# Swapping side chains in a minibinder for a lanthionine synthetase C-like protein

Target, a lanthionine synthetase C-like protein from Parabacteroides (possibly one domain of it): MNKDLILSRISNFLMVSTAYMKENGLFHGKMGIVLFFMHYSRYRNSTDFENFANMLLDEIFEDVVFDMPIDFEDGLSGIGWGIEYLLEHNFVGGNTFDILEDIDSKLSAYNFFNYPDRSFRRGTEGVFCYLRKHLSGKVLEKEKKKKEYLKVFSKYLLALDNEDVFELKSFLADCDFDINLPISKWRLGIDNGCAGYGLKLMLG

Starting binder: DIEELEELLERLEDRLEKLKKIKNSNDFEEDVSENLEDLIEVLEELIEAIAEAIEDGDTDEDEIRKSIRVRVLEAFNKQ

A model of the two together, with the target as the first chain:
Amino acid sequence: MNKDLILSRISNFLMVSTAYMKENGLFHGKMGIVLFFMHYSRYRNSTDFENFANMLLDEIFEDVVFDMPIDFEDGLSGIGWGIEYLLEHNFVGGNTFDILEDIDSKLSAYNFFNYPDRSFRRGTEGVFCYLRKHLSGKVLEKEKKKKEYLKVFSKYLLALDNEDVFELKSFLADCDFDINLPISKWRLGIDNGCAGYGLKLMLG
Amino acid sequence: DIEELEELLERLEDRLEKLKKIKNSNDFEEDVSENLEDLIEVLEELIEAIAEAIEDGDTDEDEIRKSIRVRVLEAFNKQ
Repeated sequence: MNKDLILSRISNFLMVSTAYMKENGLFHGKMGIVLFFMHYSRYRNSTDFENFANMLLDEIFEDVVFDMPIDFEDGLSGIGWGIEYLLEHNFVGGNTFDILEDIDSKLSAYNFFNYPDRSFRRGTEGVFCYLRKHLSGKVLEKEKKKKEYLKVFSKYLLALDNEDVFELKSFLADCDFDINLPISKWRLGIDNGCAGYGLKLMLG
Repeated sequence: DIEELEELLERLEDRLEKLKKIKNSNDFEEDVSENLEDLIEVLEELIEAIAEAIEDGDTDEDEIRKSIRVRVLEAFNKQ
């Protein structure tokens, strides 16, 4: 089966499945699927898929107003990382401190030094991975929100000892998805799902 | 609850419009285009069924979502 056909089948399945999907996160939800459609838009040279991805982003951020977990795998820090990825690759424009204000505000309510789960996927290592990516770079005079969140989060950045904790292309290299499975067994997200397999094909 | 079903209905309606636009704006192989037509038809039926369920006061969201999944998988199994 050729790459174009595989990606088209994945695209069709994801466009419908995300309509009734509740999961918003990076690994198993809509945020990772946004990454798929943003890259697919460039792959096909069609803004329709970029527009679809932007609709999914709106759906994700409607839900951020409510309580979400903080984790990288399925929660706020993974969503935040995904937005920074989109900015880095010029899929979106704007000020990520305006876009991510609700996420940063919610994370600021925690003392992560006392948070029991230290793991990457579900704990503080993933949160710190997001914060490092989000807070890097120069602070411009007009960036009042960045200055505020640097004050809140700087203690965690100073305590960090790892670099490059999450790299999408490396993560996708380990994707264990079988395109020949019955569609009823397809997982959706980037963590060994059809979106991850599609991204692997486009980026690899 | 009824508010959650109304949100689901709105998302399905928006999704339907996006799929119609994508189908009309892109040059797909026949198999992909037929699959998209089947999915559009499934969404139209689901929208009608969910609107009726809301009207009747049948608000079991989890059962409705399971039903949607079955109908979507059936559309793909025609391939």

Every structure and binding outcome described here is a computed prediction, not a measurement.

## R15F and L73E

Q: The binder's R15 hydrogen-bonds to target M15 and T18, pairs with E59 and touches A19, F52 and M55. Binder L73 rests against target F13, I183 and S184. Is the R15F/L73E mutant a predicted upgrade or downgrade?

A: A downgrade. F15 adds contact with target L56 but cannot form the hydrogen bonds or salt bridge, and E73 loses F13. Either swap could be responsible, so the starting design remains the incumbent.

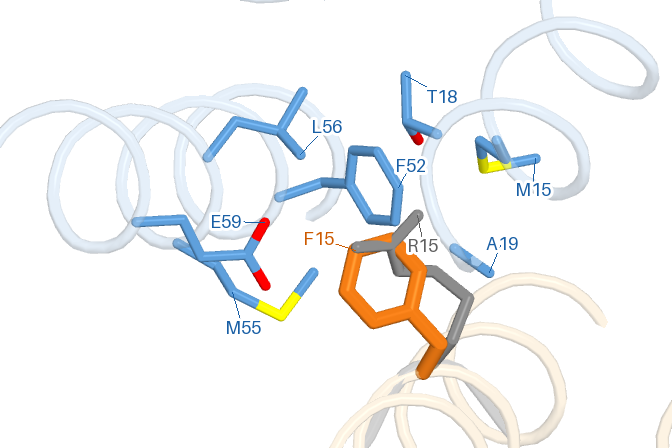
R15F near target M15, T18, F52 and E59, with the old side chain gray, the new one orange and target residues blue. Dashes in these pictures mark polar contacts in a single prediction; the discussion ignores those that don't recur across predictions.

## L73M

Q: Binder L73 lies against target F13, I183 and S184. How would you describe the predicted impact of L73M on binding?

A: Negligible, most likely. Methionine gives up F13 but holds I183 and S184, which suggests that this position does not need leucine's exact shape. The incumbent stays.

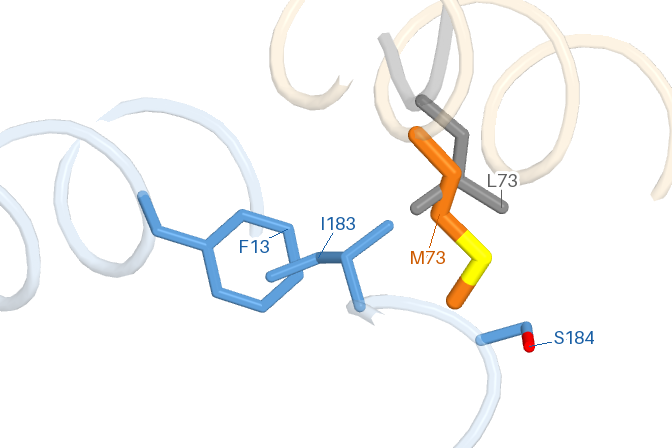
L73M beside target F13, I183 and S184.

## I22M

Q: I22, in the binder's first helix, nestles against target M15, D48 and F49. In which direction does I22M push predicted binding?

A: Downward, so the swap is dropped. Methionine reaches the same residues, and those contacts do not explain the decline. A flexible chain may fill the space less snugly than branched isoleucine.

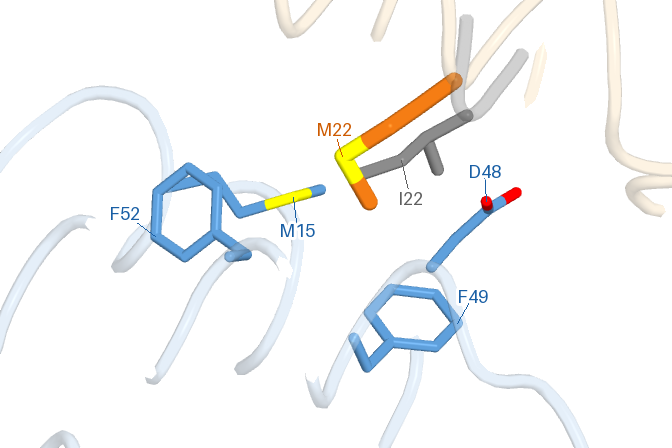
I22M among target M15, D48, F49 and F52.

## N26S and L73R

Q: Binder loop residue N26 hydrogen-bonds to target S46 and D48, while L73 touches target F13, I183 and S184. Are N26S and L73R together expected to damage the interface?

A: No, binding likely holds, and the incumbent stays. S26 keeps only the bond to D48. R73 lies along F13 and I183 and hydrogen-bonds to the backbone of target I183 and W186. Both swaps may be harmless, or one may offset the other.

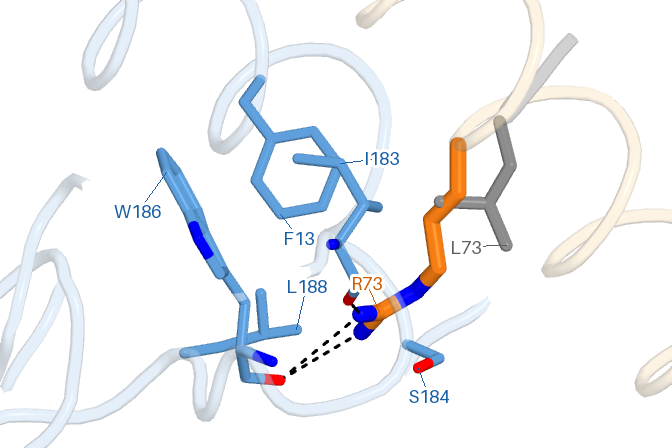
L73R with target F13, I183, S184 and W186.

## R11N and N77S

Q: Binder R11 forms salt bridges with target E62 and D63 and touches E59, although it also sits near positively charged K30. Binder N77 only grazes target I183. Is the R11N/N77S mutant predicted to bind worse?

A: Yes, worse, and it is set aside. N11 merely brushes target A19, while S77 still grazes I183. Losing a long, positive side chain at an acidic patch is the likelier cause, though neither swap is tested alone.

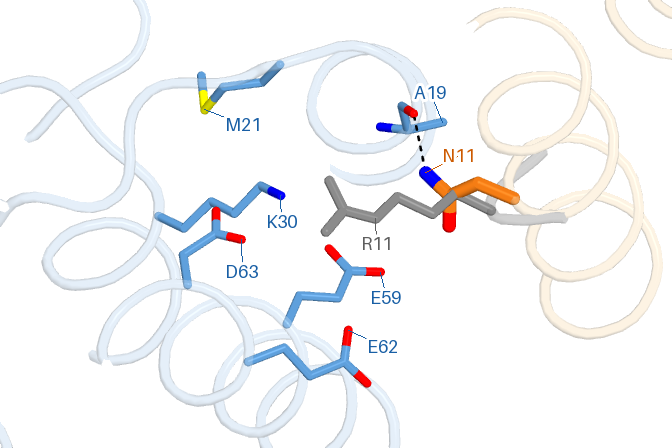
R11N near target A19, K30, E59, E62 and D63.

## I22K and R65D

Q: Binder I22 contacts target M15, D48 and F49. R65, in the binder's third helix, hydrogen-bonds to the backbone of target Y20 and lies against like-charged K22. Do I22K and R65D make a predicted upgrade or downgrade?

A: A large downgrade, and both are dropped. The binder shifts, with its new lysine hydrogen-bonding to target S8, S11 and N12, and D65 hardly reaching Y20. A charge may be unwelcome in isoleucine's largely hydrophobic niche, but the blame cannot be divided.

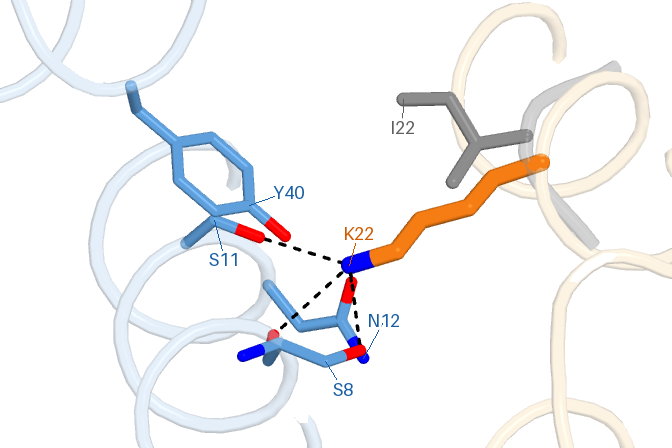
I22K with target S8, S11, N12 and Y40, the old binder superimposed on the new pose.

## I22W

Q: Binder I22 fits against target M15, D48 and F49. What is the predicted impact of I22W?

A: Strongly negative, so the incumbent stands. Tryptophan leaves those partners for target N51 and F52, and binder R11 loses E59 and E62. The ring is probably too bulky for the original niche.

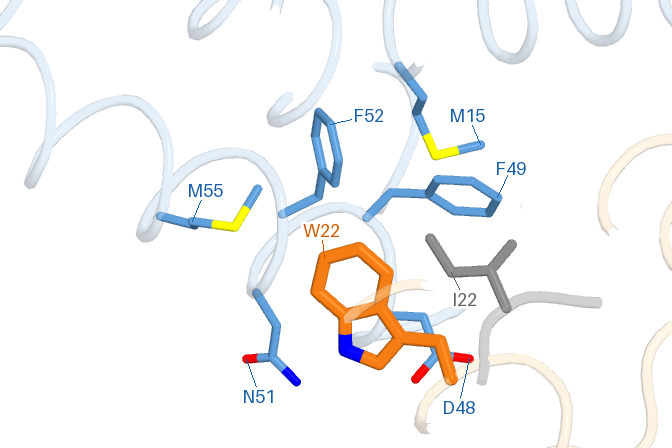
I22W among target M15, D48, F49, N51 and F52.

## L39H

Q: L39, in the binder's second helix, touches target N12 and V16. Which way does L39H move predicted binding?

A: Nowhere; it stays put, as does the incumbent. Histidine keeps only V16, and binder R65 and R69 lose their hydrogen bonds to the target backbone. This position seems able to accept a more polar side chain.

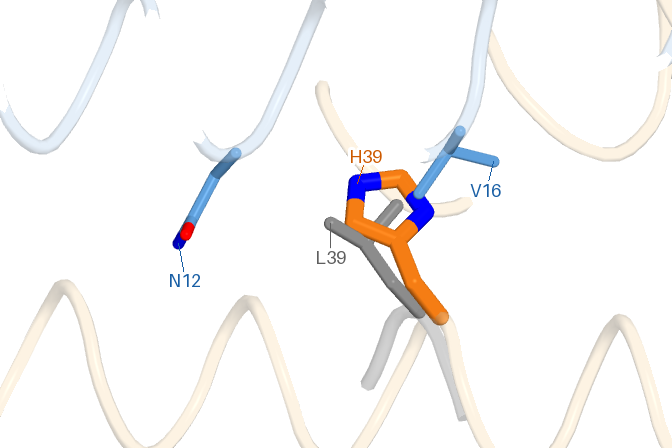
L39H beside target N12 and V16.

## I22R and R69W

Q: Binder I22 sits against target M15, D48 and F49, and binder R69 hydrogen-bonds to the backbone of target S184. Would I22R with R69W be expected to damage the interface?

A: Yes, binding likely suffers badly, and neither is kept. R22 retains F49 but reaches toward target S8, S11, N12 and Y40 for hydrogen bonds. W69 settles against target F13, S17 and Y20. The new contacts apparently cannot replace the old fit, though either swap could be at fault.

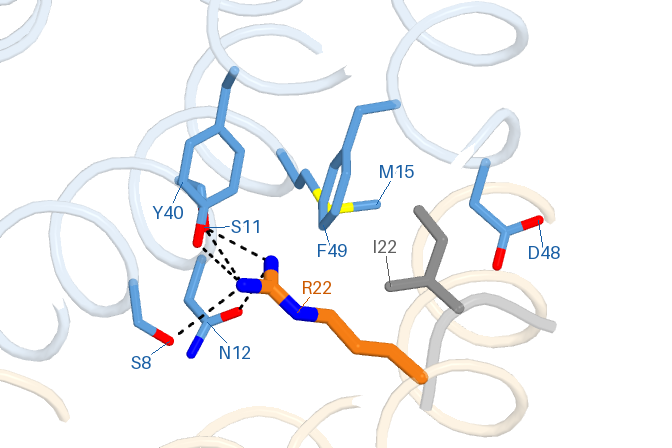
I22R with target S8, S11, N12, Y40 and F49.

## I22L

Q: Leucine is an isomer of the binder's I22, which touches target M15, D48 and F49. Is the I22L mutant predicted to bind worse?

A: Yes, far worse, so isoleucine stays. In a shifted pose, L22 touches only D48, and binder N26 loses its bond to target S46. Given the methionine and tryptophan results too, the niche seems to favor isoleucine's shape, branched close to the backbone, over hydrophobicity alone.

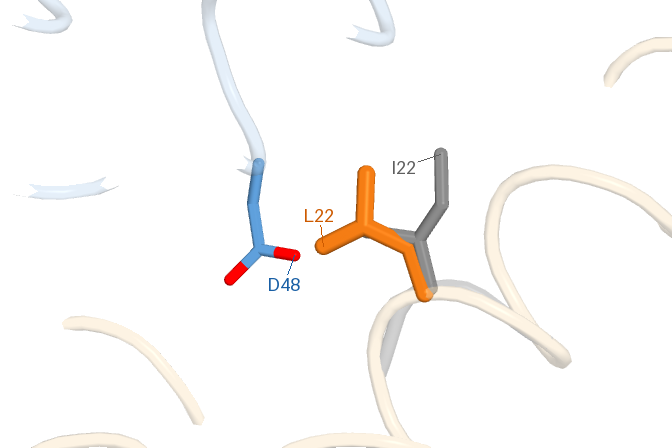
I22L and target D48, with the old binder overlaid on the new pose.

## V32R and Q79M

Q: Binder V32 touches target S8, and its backbone hydrogen-bonds to N12. Binder Q79 has no steady target contact. Is V32R with Q79M a predicted upgrade or downgrade?

A: A downgrade, and both are discarded. R32 keeps S8 but comes close to target R44, while M79 skims target R9. Binder N26 and F28 lose their contacts with target S46, D48 and R44. Repulsion between the arginines may unsettle that loop, although V32R is not tested separately.

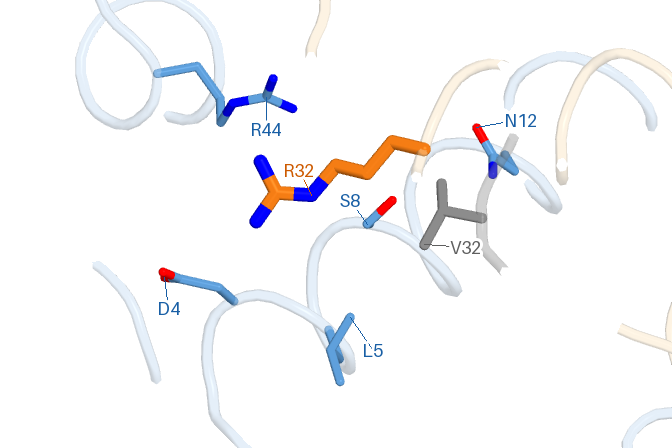
V32R near target S8, N12 and R44.

## K18Q

Q: K18, in the binder's first helix, lies across target F52 and M55. How would you describe the predicted impact of K18Q?

A: Positive, most likely, and this mutant becomes the incumbent. Q18 touches the same residues, and binder K21 even loses its salt bridge to target D48, so the contacts do not explain the gain. A neutral side chain may simply suit this hydrophobic surface better.

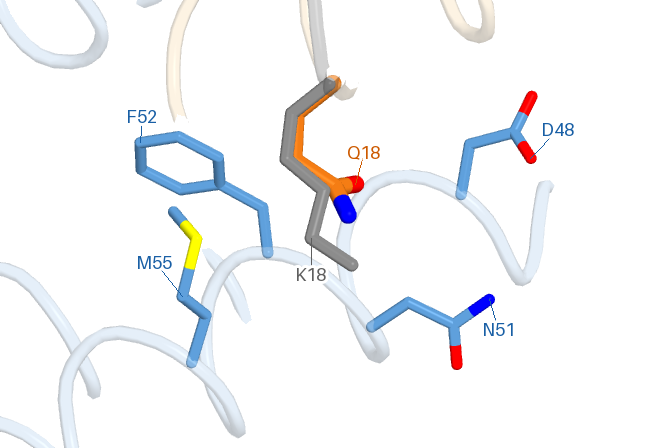
K18Q with target D48, N51, F52 and M55.

## E10R and S25D

Q: In the incumbent, now carrying K18Q, E10 has no steady target contact and S25 just grazes target D48. In which direction do E10R and S25D push predicted binding?

A: Upward, and both are carried forward. R10 still has no steady partner, while D25 presses against D48 despite their like charges. Binder K21 regains its salt bridge to D48, and binder D14 meets target M55. The gain may come from these neighbors or from a more positive helix near an acidic surface, but neither swap can be credited alone.

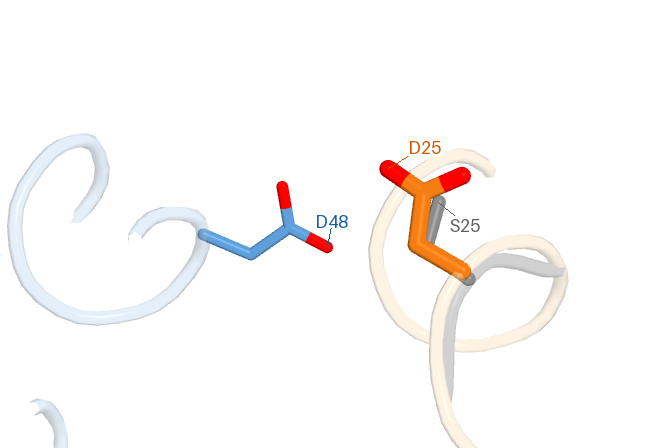
S25D next to target D48.

## R69H

Q: The incumbent's R69 leans on target Y20 and hydrogen-bonds to the backbone of S184. Is R69H expected to damage the interface?

A: Yes, binding likely suffers greatly, so arginine stays. H69 touches and hydrogen-bonds to Y20 but no longer reaches S184, and binder D14 and K21 lose contact with target M55 and D48, respectively. Arginine's length or charge may matter. The S184 bond is unlikely to be the whole story, since the L39H mutant loses it without a clear penalty.

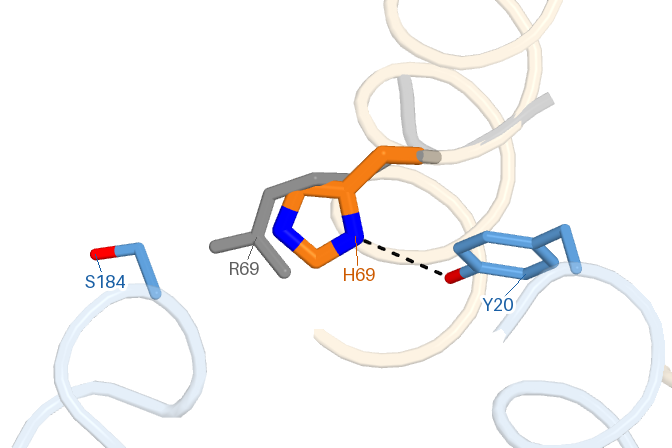
R69H with target Y20 and S184.

## R15H

Q: The incumbent's R15 hydrogen-bonds to target M15 and T18, pairs with E59, touches A19, F52 and M55, and sits near like-charged K30. Is the R15H mutant predicted to bind worse?

A: No, about equally, and the incumbent is unchanged. H15 covers much the same surface and hydrogen-bonds to target E59 and the backbone of M15 and A19. A ring that can hydrogen-bond seems able to stand in for arginine, an ability the earlier phenylalanine lacks.

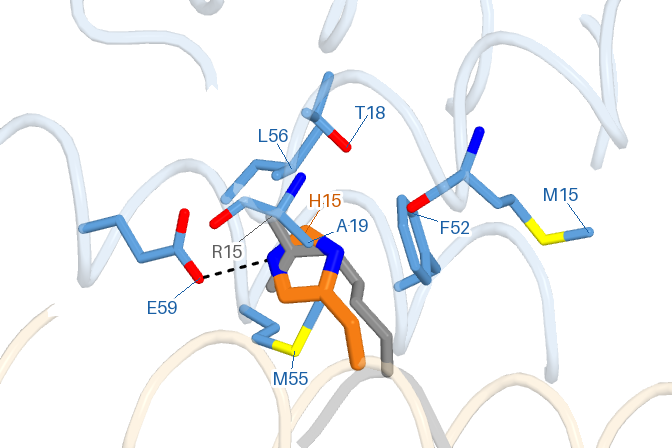
R15H among target M15, T18, A19, F52, M55 and E59.

## I68V

Q: I68, in the binder's third helix, rests against target Y20. Is I68V a predicted upgrade or downgrade?

A: Neither; it is a sideways move and is not adopted. Valine still touches Y20, so isoleucine's extra carbon probably adds little.

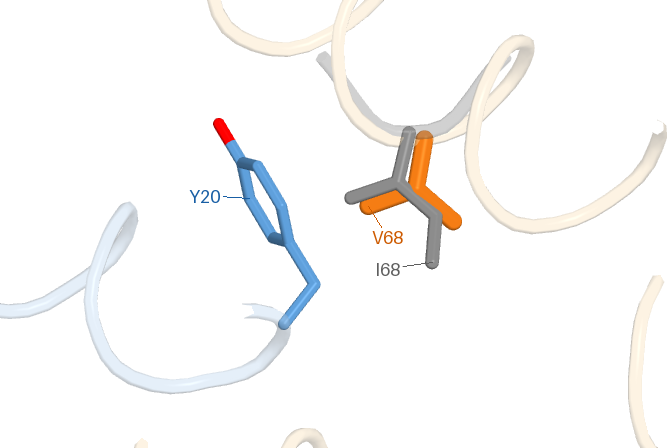
I68V beside target Y20.

## The resulting design

The best design overall carries E10R, K18Q and S25D. It is predicted to bind far better than the start, with a confidently modelled interface.

Final binder: DIEELEELLRRLEDRLEQLKKIKNDNDFEEDVSENLEDLIEVLEELIEAIAEAIEDGDTDEDEIRKSIRVRVLEAFNKQ

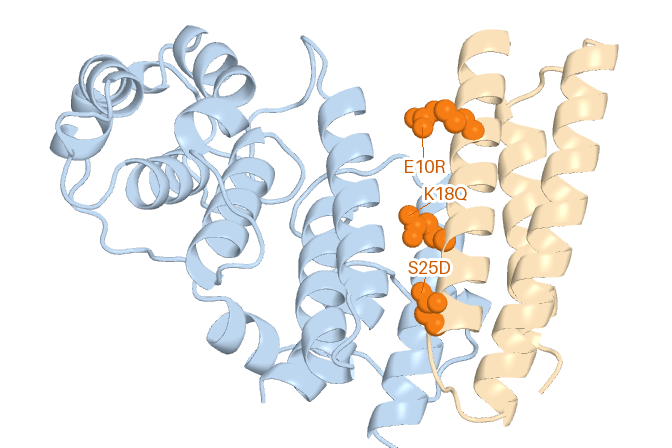
The final complex, target pale blue and binder pale orange, with side chains that differ from the start as orange spheres.

## What this target wants from a binder

The predictions favor a first helix that matches both the hydrophobic and acidic parts of the target. Binder position 22 needs isoleucine against target M15 and F49, as even leucine and methionine fare worse. Position 18 prefers glutamine to lysine over target F52 and M55. Position 15 suits a side chain that both covers surface and hydrogen-bonds, such as arginine or histidine. Arginine at 11 appears useful against target E62 and D63, and R10 with D25 is favored as a pair.

In the third helix, the predictions favor keeping R69 between target Y20 and S184. There is more freedom at binder positions 68 and 73, which accept valine and methionine respectively, and at 39 in the second helix, which accepts histidine.

The predictions argue against reshaping position 22 or shortening R69 to histidine. More tentatively, because the evidence comes from paired swaps, they argue against putting a charge at 22, removing hydrogen bonding at 15, or placing a positive side chain at 32 near target R44.